# Shaping a helical minibinder against the NudI surface

A proline, followed in its loop by a pair of glycines, is the landmark of this site on nucleoside triphosphatase NudI from unclassified *Candidatus* Cardinium. The binder is a helical miniprotein of 66 residues. All structures and binding effects described here come from computation, not measurement.

Target sequence: MALIFLEGCLMSFSDGLIEDFKPIYQIAVCYIVNKDGKVLLLKRDDSNLCGGKWCAPGGKLEKDETPIQTVIRETFEETAIQLNQAQLVFEQTVYMRLLQQETKQDAIDYILHLFKTIAFKDQPTITLNKEHTDYVWVNLQECNKLKVIPGGKELLQLCVSSTDTANLGKYLPLR

Starting binder: RRSRRGSRRGRRRRLLPIALHMAYQLAIADGDQEAIDALEAADEAYDEDDEESEQSLFDAIASVFR

Co-folded model of the target and the binder:
């Protein structure tokens, strides 16, 4: 059993090592950072699921994709910004196991990968696809005033609380 | 009767929003409006000191991954 070690938060309702971790879903999210230190949020089209709510670029890993490949693909699809790997700063990976009652055999394992960009020197040009109708650049305080997809404020807080370091491998304490 | 929030469920309270966010993202990716509706109903009814409401939210989250 490989020890699953977190760059970020360990998300388990059981304490200690996550045995037999078998993630069936992975999500990657990327906060694009402009020269003012603000991040890009996109407003979902009213006709879509969670319409009118704001979120960062990202989505589900496709089969055989790395998290970096997912971030690059989703960001381009949603904003037309072409990222390269050198612009990405890996912030953390969140490993979660939801234990359904009584046995870990009913556990649901999943991973969220959190990235940001290095700050862009110039304001990037945004061209939205049909899934989104607007965009905004925000800090955390401004994000609190938006209707985000639930948990989105907490995810941005997680990113912001670790942005003062470029050190990969650092634990993000849950406490 | 209610217990102190931080002493009984502090770890769940810190982790639950991230789990909820990921469940929403997966339901969106799958185009699953029924899952979105269930998550929204359970989230709206959620009271961290009400074990029944917490279990309902947990069940809604888990159902997205099945």
């Amino acid at each position: 059993m490989a020890l699953i070690f977190l760059e970020g938060c360990l998300m388990s309702f059981s304490d200690g090592l996550i045995e037999d971790f078998k993630p069936i879903y992975q999500i990657a999210v990327c906060y694009i950072v402009n020269k003012d230190g603000k991040v890009l949020l996109l407003k979902r089209d009213d006709s879509n699921l969670c319409g009118g709510k704001w979120c960062a670029p990202g989505g589900k890993l496709e089969k055989d994709e790395t998290p970096i490949q997912t971030v690059i693909r989703e960001t381009f699809e949603e904003t037309a910004i072409q990222l390269n790997q050198a612009q990405l700063v890996f912030e953390q990976t969140v490993y979660m196991r939801l234990l359904q009652q009584e046995t870990k055999q009913d556990a649901i394992d999943y991973i969220l990968h959190l990235f940001k960009t290095i700050a862009f020197k110039d304001q990037p040009t945004i061209t939205l696809n049909k899934e989104h109708t607007d965009y905004v650049w925000v800090n955390l305080q401004e994000c609190n005033k938006l209707k985000v997809i639930p948990g989105g404020k907490e995810l941005l807080q997680l990113c912001v609380s670790s942005t003062d370091t470029a050190n990969l491998g650092k634990y993000l304490p849950l406490r | 009767r209610r217990s102190r929030r931080g002493s009984r469920r502090g770890r769940r309270r810190r982790l639950l929003p991230i789990a909820l966010h990921m469940a929403y993202q997966l339901a969106i990716a799958d185009g699953d409006q029924e899952a979105i509706d269930a998550l929204e109903a359970a989230d709206e009814a959620y009271d961290e000191d009400d074990e029944e409401s917490e279990q309902s939210l947990f069940d809604a989250i888990a159902s997205v991954f099945r």

The landmark is the target's P150, which faces the binder's second helix. Each round applies mutations to the working design, the best so far, and is judged against it.

## The second helix and its flanks

The first round introduces R14M/R66F. The binder's R14 has no steady contact, while its terminal R66 hydrogen-bonds to target Q100. If both are engineered into this binder, the target is predicted to find it an essentially unchanged partner, and the working design stays. The pose shifts and F66 lies against target L98, Q100 and I108, perhaps only compensating for the lost hydrogen bond and for binder A62 leaving Q100.

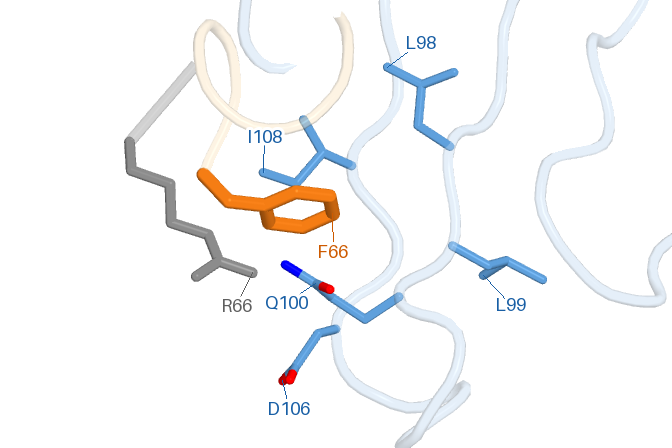
R66F is shown with target L98, Q100 and I108, the old side chain gray, the new one orange and target residues blue. Each close-up shows one of several predicted models, with close polar atoms joined by dashes; a bond that most other predictions lack is treated as absent in the text.

R14K/Q25S pairs another change at position 14 with shortening of binder Q25, which rests on target I27. Relative to the working design, the pair makes an equivalent predicted binder and is not retained. S25 still reaches I27, suggesting that glutamine contributes little that serine cannot.

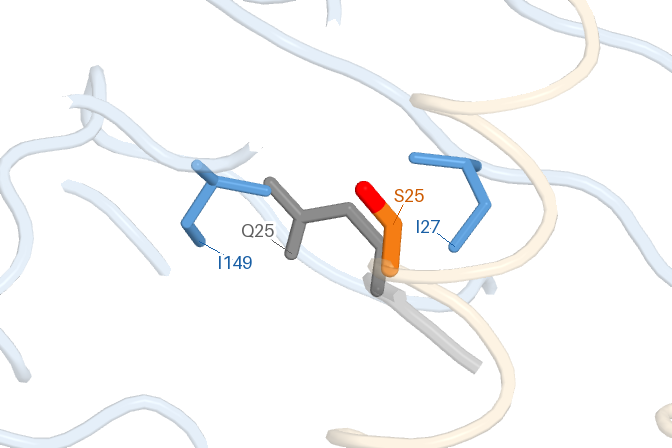
Q25S is shown with target I27 and I149.

In I28M/F58Y, the binder's I28 starts against target R44 and C50, and its F58 grazes target L98. The pair appears inconsequential for predicted binding and is left behind. M28 extends to target I149 and Y58 settles onto L98, so added contact need not bring a gain.

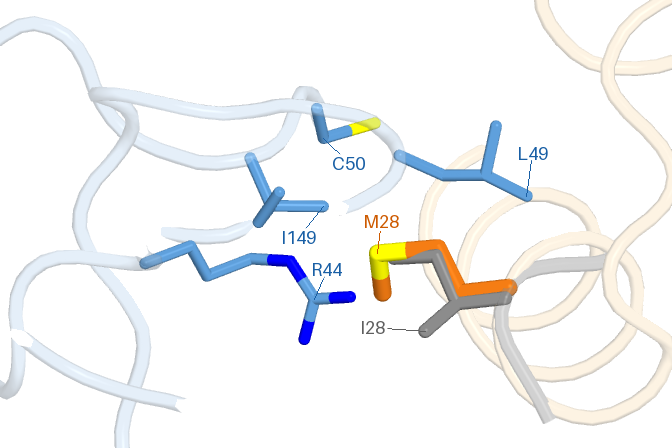
I28M is shown with target R44, L49, C50 and I149.

I36L/E40K alters the binder's third helix, where I36 lies on target L49 and C50 and E40 forms a salt bridge with target K53. Due to these mutations, the predicted interaction is severely undermined, and they are discarded. No reliable pose emerges. Lysine facing lysine plausibly turns attraction into repulsion, although I36L may contribute.

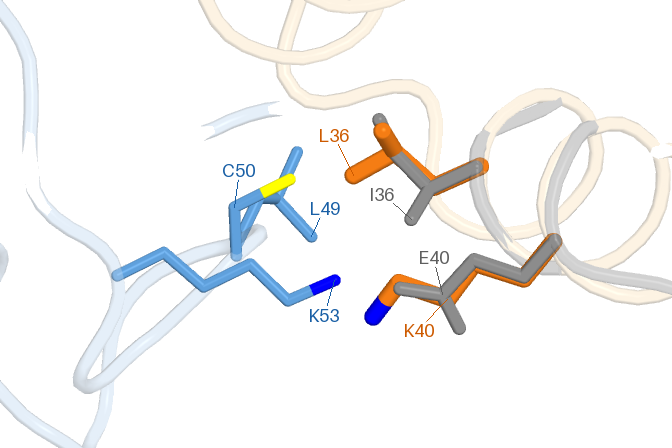
I36L/E40K, overlaid on the earlier pose, is shown with target L49, C50 and K53.

## The proline loop and neighbouring strands

The next round makes P17L/H21E. Binder P17 touches target E154, while H21 lies along target residues 149 to 152 and hydrogen-bonds to the backbone of P150 and G152. Here the mutations sharply lower predicted binding and are rejected. The complex cannot be modelled with confidence. Charged glutamate cannot donate hydrogen bonds to backbone carbonyls as histidine can, a likely problem, though the proline is also gone.

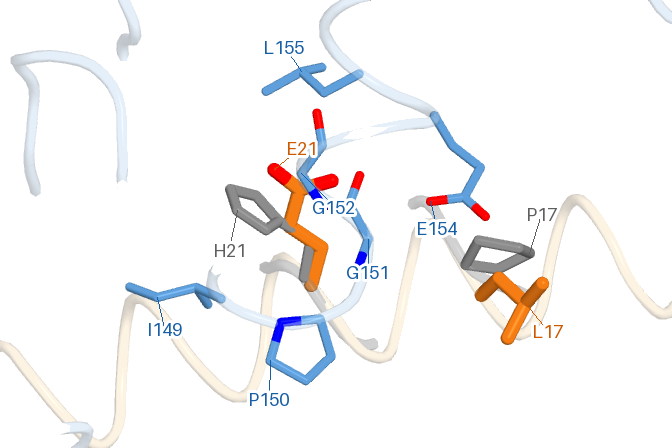
P17L/H21E, overlaid on the earlier pose, is shown with target I149 through G152 and E154.

M22H/F58Y/R66Q changes binder M22, nestled against target I27, Y110, I111 and L112, along with F58 near target L98 and R66, bonded to target Q100. With these installed, the target is expected to find the binder a far looser partner, so none is kept. The placement becomes uncertain. Since F58Y and the loss of R66 were tolerated in other combinations, suspicion falls on a polar ring entering the hydrophobic patch at position 22.

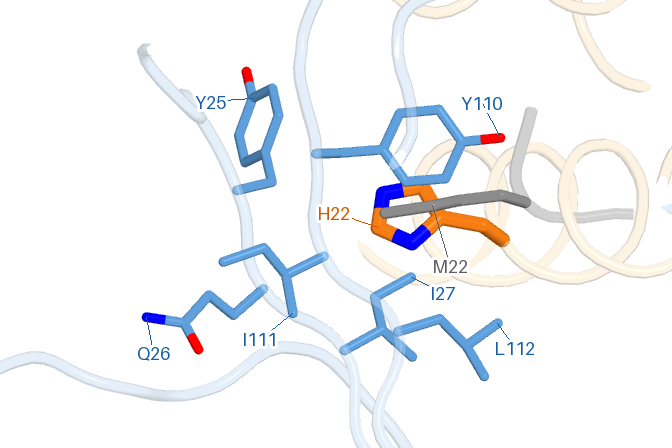
M22H is shown with target I27, Y110, I111 and L112.

Y24F/I28L modifies binder Y24, which covers target C50, I149 and P150, and I28, beside target R44 and C50. Relative to the working design, the variant is predicted to bind about equally and is not adopted. F24 preserves the ring's contacts and L28 adds target L49, suggesting that the tyrosine hydroxyl is dispensable.

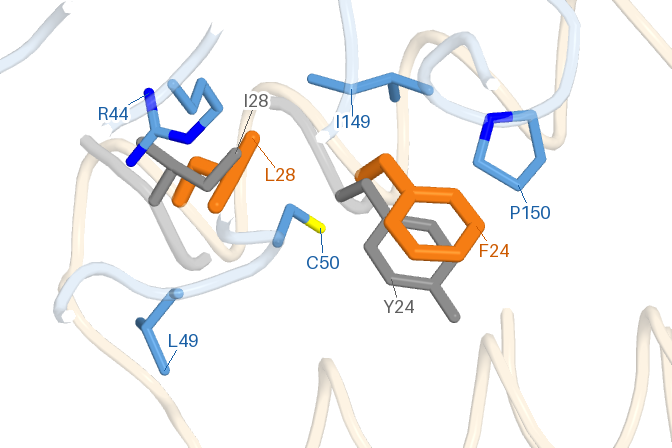
Y24F/I28L is shown with target R44, L49, C50, I149 and P150.

I18L/A19V changes two binder residues touching target M96, with I18 also meeting target E154 and L155. These mutations appear to have little effect on modelled binding, and the working design stands. L18 gives up M96 but retains the other contacts, while V19 only brushes target M96, L98 and Y110. Modest nonpolar exchanges seem acceptable here.

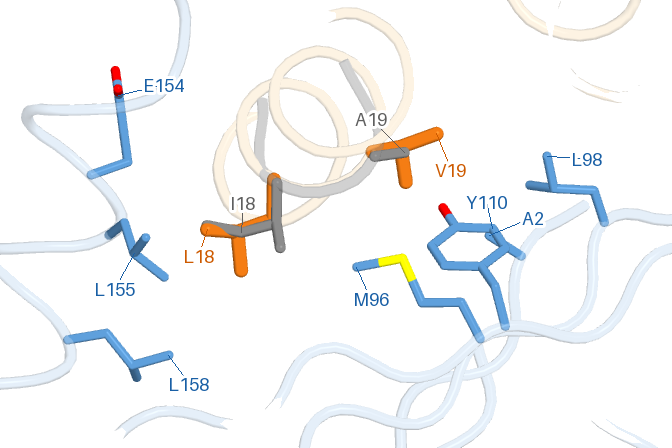
I18L/A19V is shown with target M96, L98, Y110, E154 and L155.

H21Q/Y24L replaces the binder's rings around target P150: H21, bonded to the loop backbone, and Y24, which also meets target C50 and I149. Due to this pair, the computed interaction is greatly weakened, and it is dropped. No dependable arrangement is found. Flat rings may suit the proline and glycines better than these replacements do, but the two effects cannot be separated.

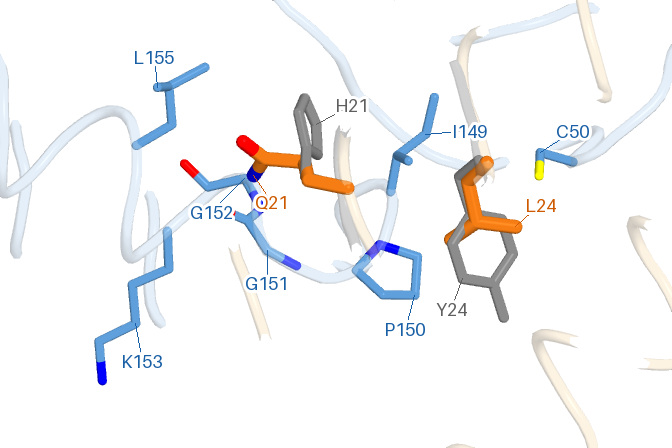
H21Q/Y24L, overlaid on the earlier pose, is shown with target C50 and I149 through G152.

P17H/Q33I exchanges binder P17, against target E154, and Q33, against target L49. Here the pair lowers predicted binding and is set aside. H17 gains a hydrogen bond to E154 and I33 stays on L49, while binder I18 loses touch with E154. These contacts do not clearly explain the decline.

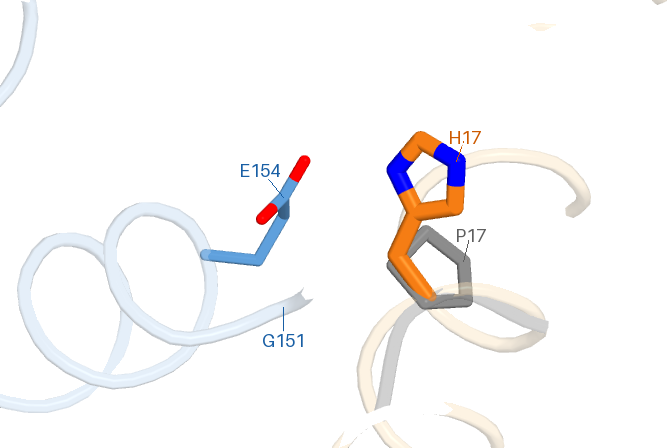
P17H is shown with target G151 and E154.

I18Q/I36L replaces binder I18, on target M96, E154 and L155, and I36, on target L49 and C50. If both are introduced, the target is predicted to find a much looser partner, so neither is carried forward. The pose shifts, with Q18 bonding to target Q92 and lying against V94, L112 and L155. L36 keeps its contacts, which points toward the cost of burying a polar amide at position 18. However, I36L has now appeared in both this variant and the weak E40K variant, and cannot be cleared.

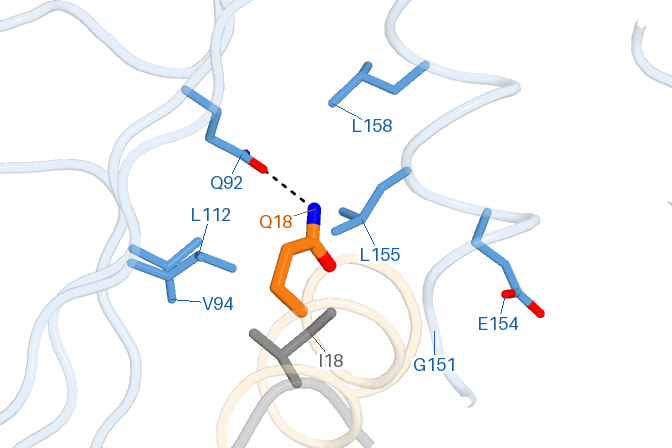
I18Q is shown with target Q92, V94, L112 and L155.

A19S/E51D changes binder A19, which touches target M96, and E51, which has no stable contact. Relative to the working design, this makes a better predicted binder, and it becomes the working design. S19 hydrogen-bonds to target Y110, binder L15 gains target F13, and D51 remains unengaged. A small hydroxyl finding a partner is the likeliest explanation, though A19S is not isolated.

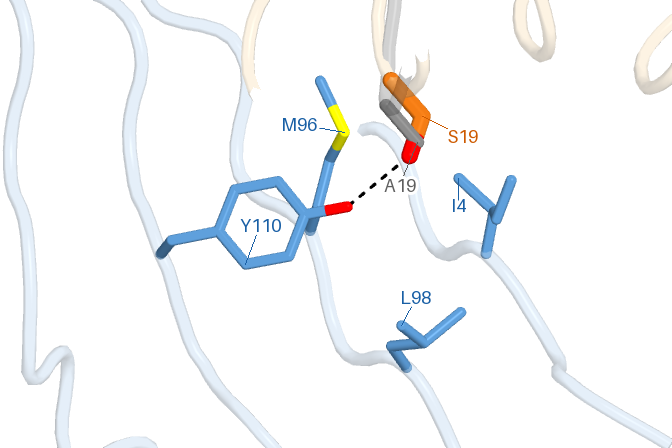
A19S is shown with target M96, L98 and Y110.

## The fourth helix and the central contacts

Y24W/L26V/A62R alters binder Y24, on target C50, I149 and P150; L26, on target Y25 and K60; and A62, just within reach of target L98, Q100 and I108. The combination appears strongly detrimental to predicted binding and is abandoned. W24 adds target K53, V26 loses K60, and R62 lies only against Q100. An oversized ring, a shortened side chain or a charge near hydrophobic residues could each be responsible.

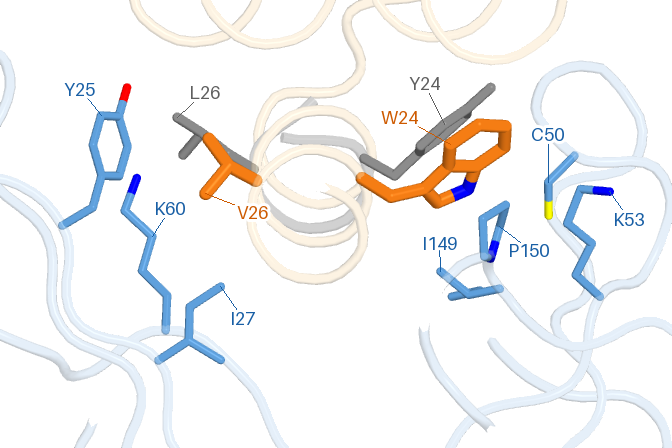
Y24W/L26V is shown with target Y25, C50, K53, K60, I149 and P150.

In R14H/F58V/A62M, binder R14 begins without a lasting contact, F58 skims target L98, and A62 skims target L98, Q100 and I108. Due to these mutations, the predicted interaction is reinforced, and all three enter the working design. M62 fits against target L98, L99, Q100 and I108, and binder D59 gains a hydrogen bond to Q100, although binder D30 loses its salt bridge to target K60. Methionine probably fills space that alanine left empty, perhaps helped by the smaller V58.

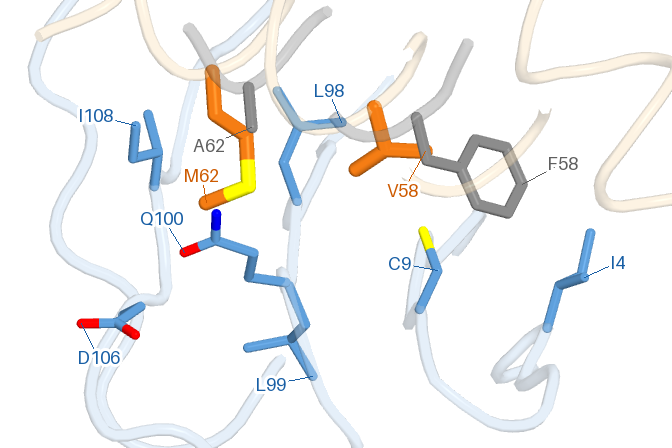
F58V/A62M is shown with target L98, L99, Q100 and I108.

P17L/H21F/I28L revisits binder P17, on target E154; H21, now bonded to the backbone of target I149, P150 and G152; and I28, on target R44 and C50. Here the mutations lower computed binding substantially and are not kept. In a shifted pose, F21 meets target V29, I149, G151 and L155 without hydrogen bonds, and L28 loses C50. A ring alone seems insufficient at position 21, with the caveat that P17L also accompanied H21E.

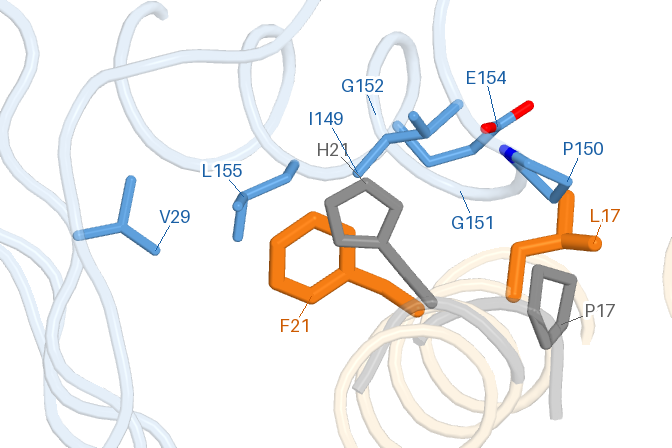
P17L/H21F is shown with target V29, I149, G151, E154 and L155.

Q25M/Q55T changes binder Q25, now only lightly touching target C55 and I149, and Q55, which bonds to the backbone of target Q100. If these are built in, the target is expected to find the binder a tighter partner, and the variant becomes the working design. The pose adjusts, M25 reaches target I27, V29 and G58, and T55 bonds to Q100 through its own backbone. A long nonpolar side chain may exploit a recess that glutamine and serine use poorly, though T55 may share the credit.

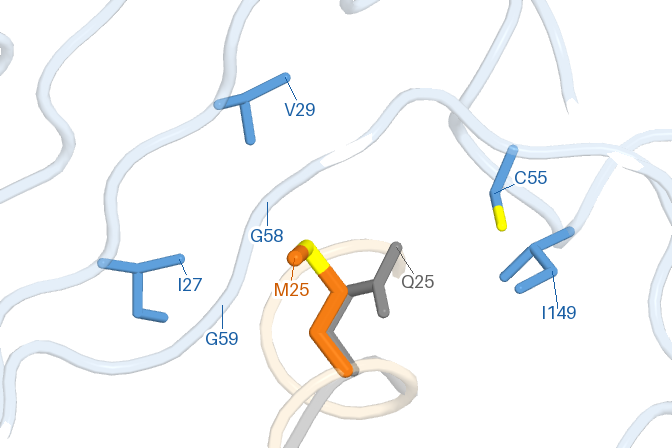
Q25M is shown with target I27, V29 and G58.

L15I/L26F replaces binder L15, against target L6, and L26, against target Y25 and I27. Relative to the working design, the result is a poorer predicted binder and is rejected. I15 moves to target F13, F26 adds target K60, and binder D30 regains its salt bridge. The accompanying shift pulls binder M22 from target L155, M25 from G58 and F65 from L98, losses that may outweigh the gains.

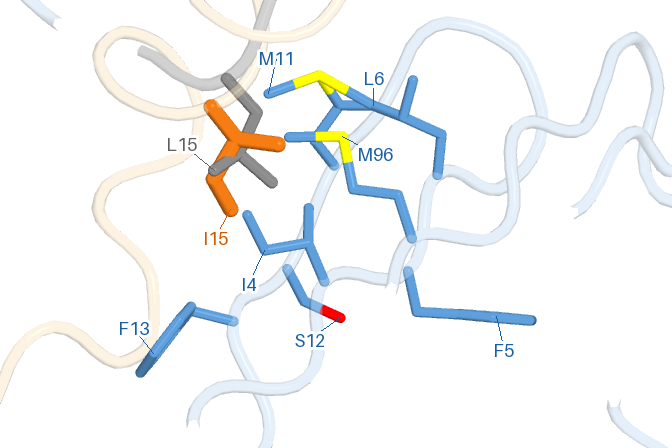
L15I is shown with target L6 and F13.

## The assembled interface

The best design carries R14H/A19S/Q25M/E51D/Q55T/F58V/A62M. It is predicted to bind far better than the starting design, with a confidently modelled interface.

Final binder: RRSRRGSRRGRRRHLLPISLHMAYMLAIADGDQEAIDALEAADEAYDEDDDESETSLVDAIMSVFR

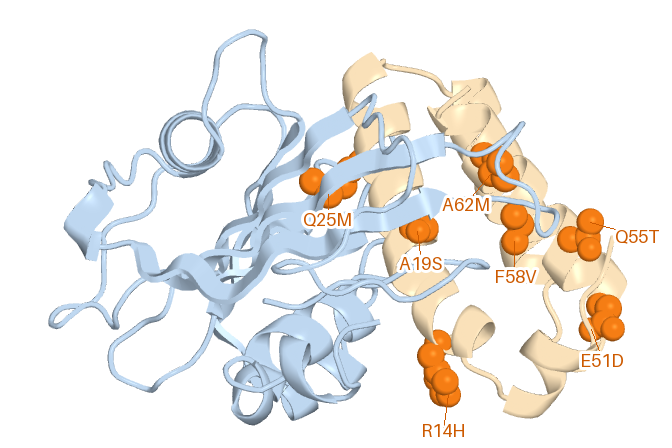
The final complex shows the target in pale blue, the binder in pale orange and the side chains that differ from the start as orange spheres.

The predictions favor a second helix that presents histidine at binder position 21 to the backbone around target P150, with tyrosine or phenylalanine at 24. Nonpolar binder residues suit the adjoining surface: isoleucine or leucine at 18 against target L155, methionine at 22 against I27 and L112, methionine at 25 against I27 and V29, and leucine at 26 against Y25. Serine at 19 supplies a hydrogen bond to target Y110. On the flanks, they favor binder I36 on target L49 and C50, an acid at binder 40 facing target K53, and M62 with F65 over target L98 and I108.

Because every round combines mutations, the warnings are inferences. The predictions argue against replacing binder H21 or P17, putting polar groups at 18 or 22, straying from a phenyl-sized ring at 24, and placing positive charge at 40 or 62. Extra contacts seem useful chiefly when the central ones remain seated.